Interviewer: The target is the NIF system FeS cluster assembly NifU N-terminal domain-containing protein.

Target sequence: MGEYTDKAKDHFMNPRNVGKVDDPDGMADVSSMACGDALKLTFRVDEHERIIDAKCEVAGCVSSIASASALTEIIKGLTIEEAMNITDRHIADYLGGLPPGKTHASAMSQEALEKAIEWYKKAFSL

Starting minibinder: SMFMEAKAKIQNILTGNEDFDVAKREVEKLEEEYDVDMILMVLMELKGENAGDDEMIKKIMYIVS

Computed backbone of the complex, before any changes:
Amino acid sequence: MGEYTDKAKDHFMNPRNVGKVDDPDGMADVSSMACGDALKLTFRVDEHERIIDAKCEVAGCVSSIASASALTEIIKGLTIEEAMNITDRHIADYLGGLPPGKTHASAMSQEALEKAIEWYKKAFSL
Amino acid sequence: SMFMEAKAKIQNILTGNEDFDVAKREVEKLEEEYDVDMILMVLMELKGENAGDDEMIKKIMYIVS
């Protein structure tokens, strides 16, 4: 209820997909002025617009690290169209929930995804 | 700093107690003094420094609430 799940702790302790994707198809940098957390998301797609690689660099606390790790695992294998439907609730639920005071972490990760897809669409439309 | 204070206490617990059940209880007492996020961040830093038994640190991280 007011504590991290085992899955959230696992994603904090063993963050997935840390780093950056070289020559990314989608990219975003987001930060929170409220807590000073920062997240950089990069991804690459195949010829069918399916996300085949996704990585994050995070400067933040337990919840921010866990949420970014979850985000990258959720979106790998999705098309851009499918990834557009991922919400902050989906990210938190993937971890089995986040403590009530920590829900900003999943929102920041969703914002990064939204912006990275926007970046991709601008490049793709030409 | 509060982080360095907590780190010193947790490091002393890990080096002074080979028995997991004893170390577990000592770390749980610190939850009265420090937020759970701080304890988890300290444990992760100590793990990365190889400043204790890796498996014991992992087990303690899973029981901290």

Designer: All structures and binding outcomes here are computed predictions, untested by experiment.

Interviewer: What does M44->Y do in the binder's third helix?

Designer: M44 has no assignable contacts, since the starting design lacks a reliable pose. Predicted affinity is essentially unchanged. The tyrosine variant cannot be placed either, so the start remains the working design.

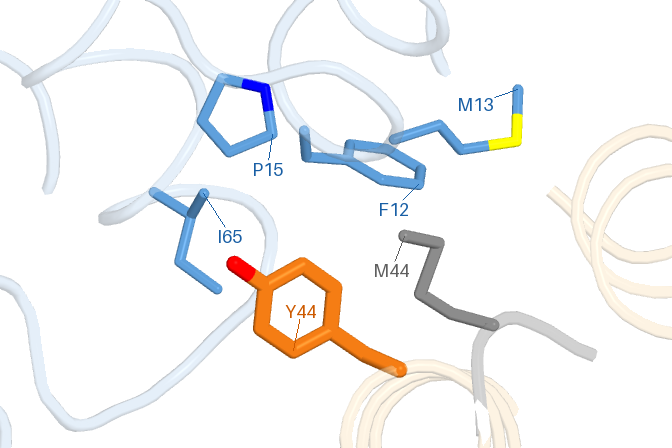
M44->Y near target F12 and M13, with the old side chain gray, the new one orange and target residues blue. Each close-up shows one of several predicted models, with close polar atoms joined by dashes; the text follows the consensus of the predictions, so the two can differ.

Interviewer: And E32->K in helix 2, with M44->R and G48->N in helix 3?

Designer: From that same undocked start, predicted affinity rises, and this becomes the working design. R44 lies against target F12 and M13 and hydrogen-bonds to the F12 backbone, while K32 and N48 make no lasting contact. Arginine's long stem and polar tip plausibly suit this spot, though its contribution is not isolated.

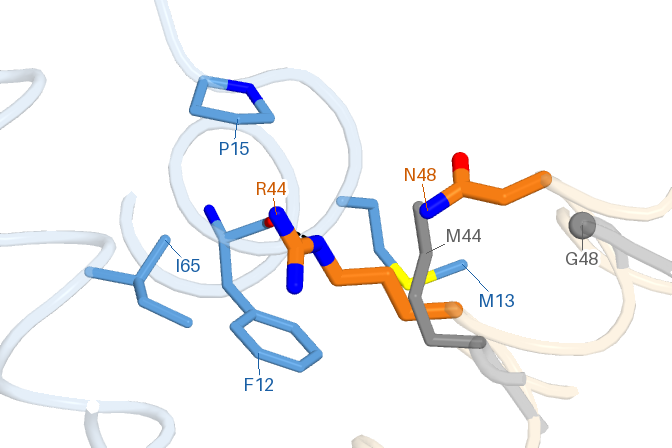
M44->R and G48->N, with target F12 and M13.

Interviewer: What about D37->M, also in helix 3?

Designer: D37 hydrogen-bonds to target Y4, touches Y4 and V62, and forms a salt bridge with K102. The variant is a poorer predicted binder. It has no dependable pose, probably because methionine cannot replace those polar interactions.

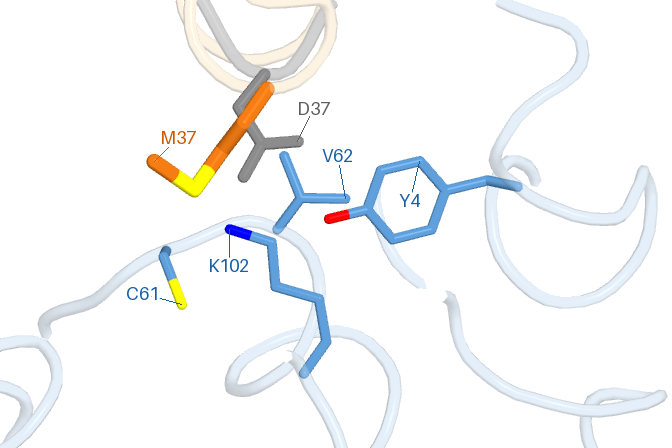
D37->M beside target Y4, V62 and K102.

Interviewer: Suppose R44->I is paired with Y62->Q in helix 4?

Designer: R44 holds target F12 and M13, while Y62 touches target D6 and has a backbone hydrogen bond with K9. Predicted affinity falls, and the docking becomes uncertain. Isoleucine's side chain cannot donate arginine's hydrogen bond, but either substitution could be responsible.

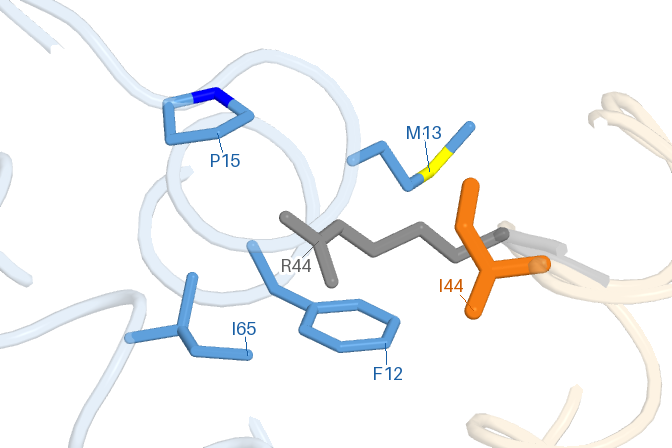
R44->I near target F12 and M13.

Interviewer: How does L40->R fare?

Designer: L40, in helix 3, nestles among target Y4, K9, F12 and V62. The substitution is expected to reduce affinity. No clear pose emerges, perhaps because a positive charge fits badly in a greasy patch beside a lysine.

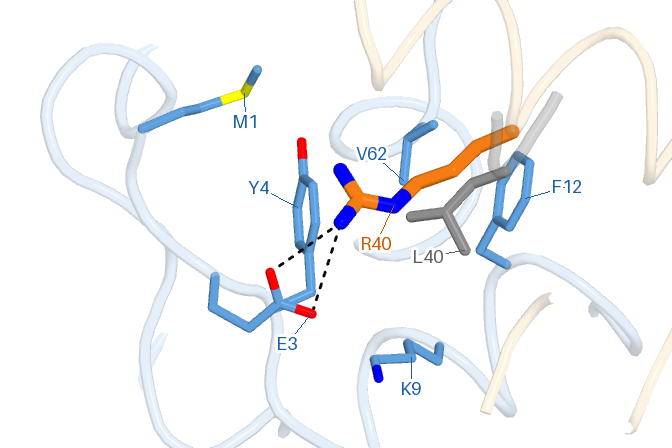
L40->R among target Y4, K9, F12 and V62.

Interviewer: And L40->V together with I57->P in helix 4?

Designer: L40 fills that patch, and I57 only grazes target M13. Predicted affinity holds about level, so neither is kept. The binder shifts: V40 meets target M1, F12 and V62, P57 has no regular partner, and binder M41 and R44 lose their packing against target F12. New contacts from binder V36 and V64 may compensate.

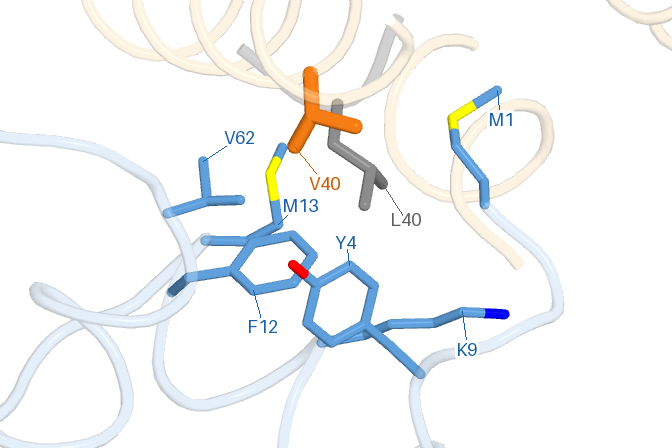
L40->V with target M1, F12 and V62.

Interviewer: What happens with D37->F?

Designer: The aspartate links target Y4 and K102, and replacing it gives a poorer predicted binder. There is no trustworthy pose, suggesting that an aromatic ring cannot stand in for the charged group.

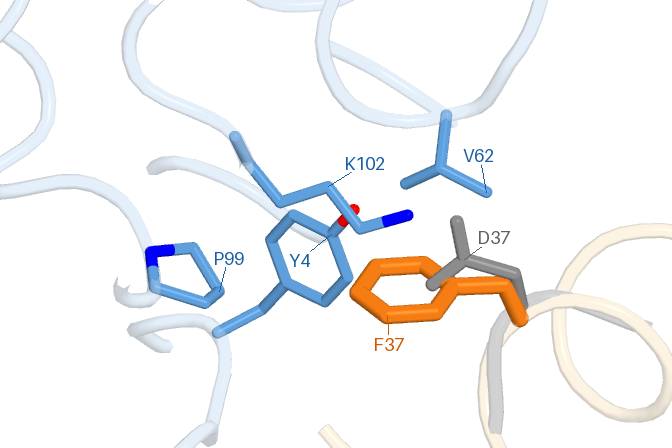
D37->F, overlaid on the working design's pose, near target Y4, V62 and K102.

Interviewer: And L40->T?

Designer: The leucine contacts target Y4, K9, F12 and V62. Predicted affinity falls sharply, and the binder finds no settled position. Threonine is shaped like valine, which is tolerated alongside I57->P, so its polar hydroxyl is the likely problem.

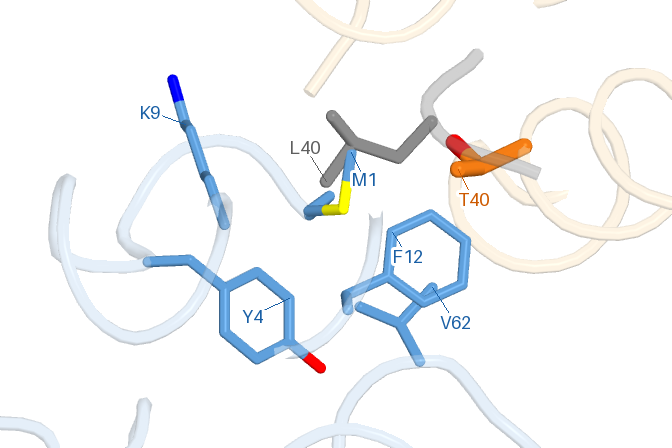
L40->T among target Y4, K9, F12 and V62.

Interviewer: What about D19->S in a loop, with M61->V in helix 4?

Designer: D19 has no consistent target contact. M61 rests on target K9 and M13, with a backbone hydrogen bond to K9. The variant is a much better predicted binder and becomes the working design. S19 and V61 show the same contact pattern as before, leaving the gain unexplained and its source unassigned.

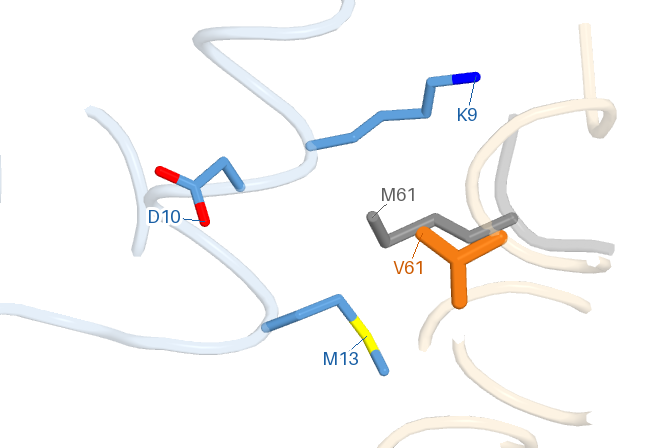
M61->V near target K9, D10 and M13.

Interviewer: How about I63->L and S65->F, at the binder's C-terminal end?

Designer: I63 brushes target K9, and S65 brushes target E3. Together the substitutions are expected to reduce affinity. L63 loses touch with the target, and F65 gains a backbone hydrogen bond with target K9. Binder Y62 loses its own bond to that lysine and L40 its packing there, which may outweigh added contacts from M41.

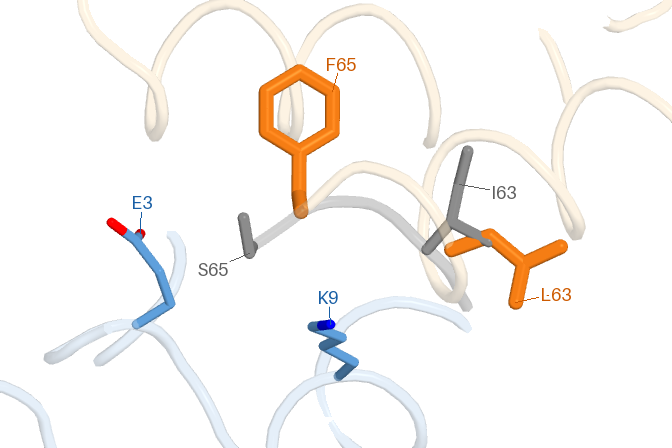
I63->L and S65->F near target E3 and K9.

Interviewer: What does D37->E do?

Designer: D37 engages target Y4, V62 and K102. Predicted affinity falls. Glutamate keeps all those interactions, so its contacts do not explain the loss, though the extra length may strain the fit.

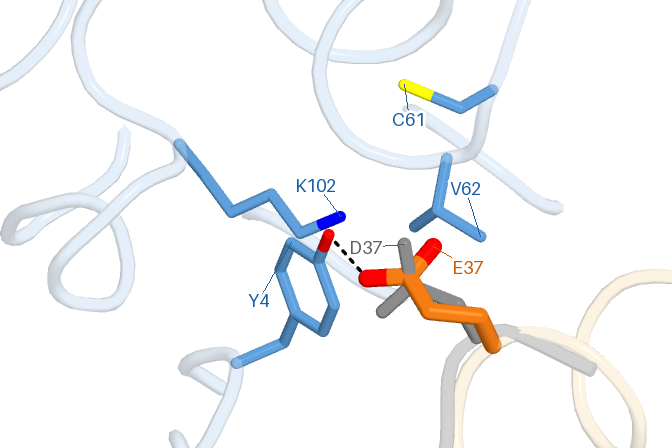
D37->E beside target Y4, V62 and K102.

Interviewer: And M41->W in helix 3?

Designer: M41 touches only target F12. The substitution is expected to enhance affinity and joins the working design. W41 spans target F12, V62 and I65, its broad ring probably covering that hydrophobic surface more fully. Binder V36 and I39 also reach target M1, while binder V61 loses its contacts.

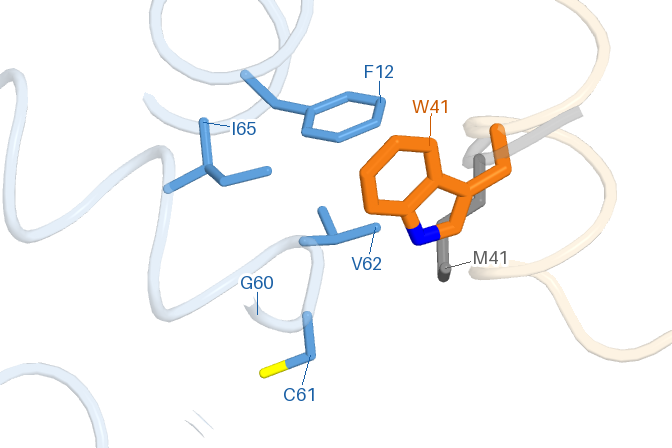
M41->W with target F12, V62 and I65.

Interviewer: What if V61->M restores the original residue?

Designer: V61 now has no steady partner. Predicted affinity rises, and the methionine is carried forward. M61 reaches target M13, so with W41 present, the longer side chain seems to bridge a gap that valine cannot.

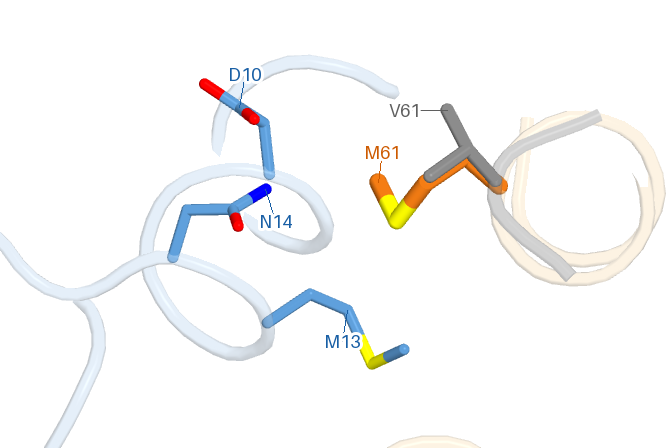
V61->M near target D10, M13 and N14.

Interviewer: How does D37->S turn out?

Designer: D37 still bonds with target Y4 and K102. The variant is a far poorer predicted binder, with no reliable placement. Serine cannot form the salt bridge and may be too short for the hydrogen bond.

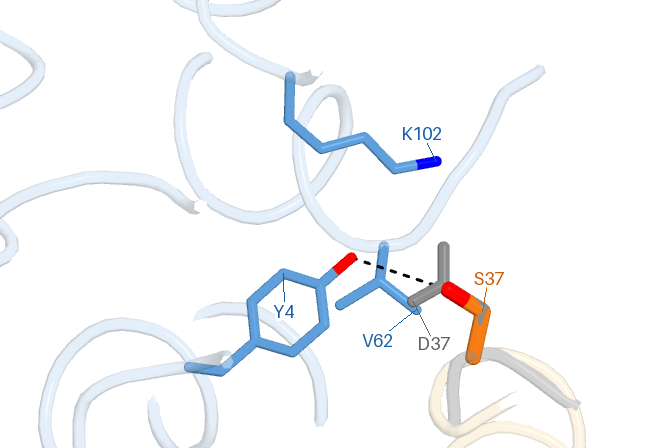
D37->S beside target Y4, V62 and K102.

Interviewer: And G16->A, in a binder loop?

Designer: G16 makes no sustained contact. Predicted affinity stays about the same, and the working design keeps glycine. Alanine does not engage the target either, which probably explains why.

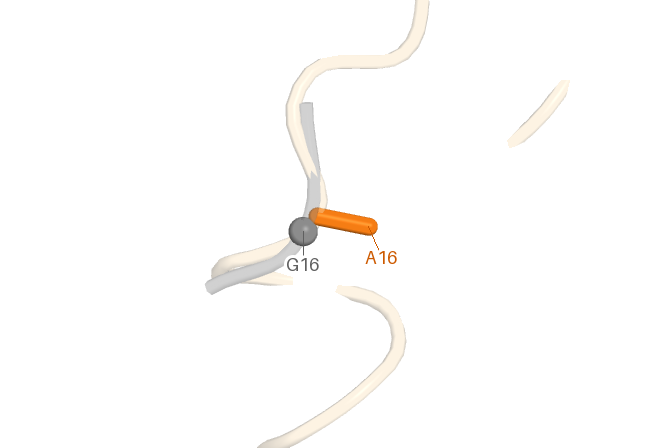
G16->A, with no target residue close enough to draw.

Interviewer: What about combining G16->A with W41->M?

Designer: G16 is off the interface, while W41 now leans on target F12 and I65. Predicted affinity falls steeply. M41 touches target F12, C61 and V62 but misses I65. Binder E31 and V36 lose contacts at the target's N-terminus, although helix 4 regains some with target K9. Since G16->A alone is neutral, losing tryptophan is the likely cause.

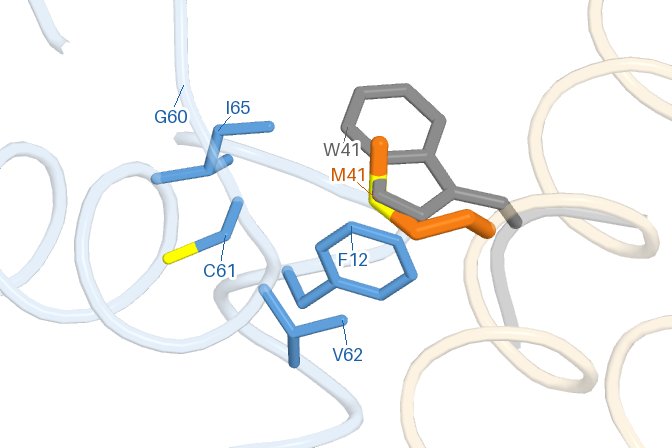
W41->M with target F12, C61, V62 and I65.

Interviewer: And L43->F in helix 3?

Designer: L43 sits against target M1. The variant is a comparable predicted binder, so leucine stays. F43 touches target M1 and M13, and binder V64 also reaches M1, but these extra contacts apparently add little.

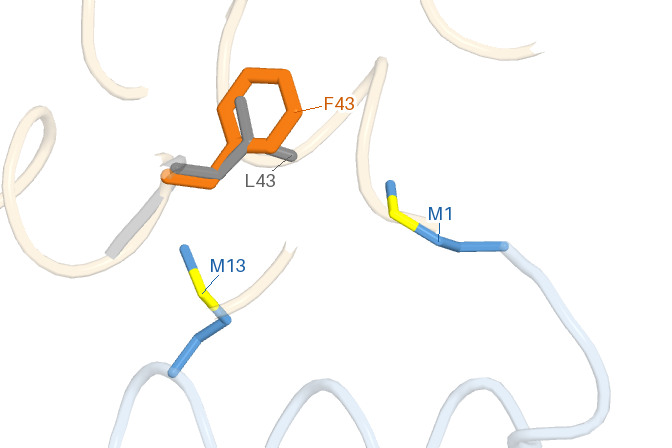
L43->F near target M1 and M13.

Interviewer: Which design comes out best overall?

Designer: The one carrying D19->S, E32->K, M41->W, M44->R and G48->N. It is a far better predicted binder than the start, with a confidently modelled interface.

Final sequence: SMFMEAKAKIQNILTGNESFDVAKREVEKLEKEYDVDMILWVLRELKNENAGDDEMIKKIMYIVS

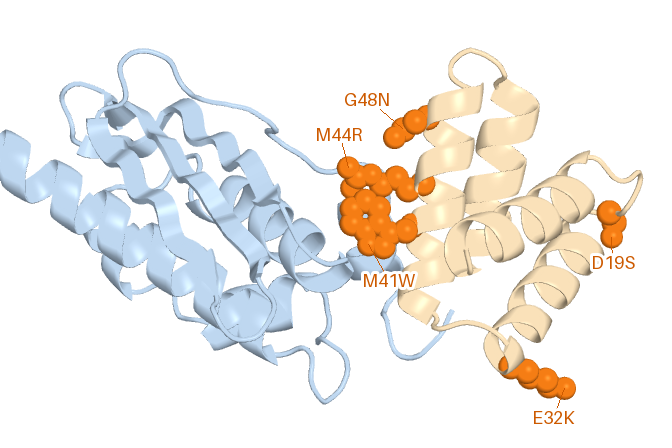
The final complex, with the target pale blue, the binder pale orange and side chains that differ from the start as orange spheres.

Interviewer: So what does this target want from a binder?

Designer: The predictions favor an interface centered on helix 3. Position 37 wants aspartate, pairing with target Y4 and K102. Position 40 wants a nonpolar side chain such as leucine against target Y4, F12 and V62, and 41 wants tryptophan over target F12 and I65. Arginine at 44 appears suited to target F12 and M13, though it is never changed alone.

Around this core, binder E31, V36, I39 and L43 cover the target's N-terminus, while K47, M61 and V64 gather around target M13. With W41 present, methionine is preferred to valine at 61. The predictions argue against replacing D37, even with glutamate, putting a charged or polar residue at 40, or trading W41 for methionine.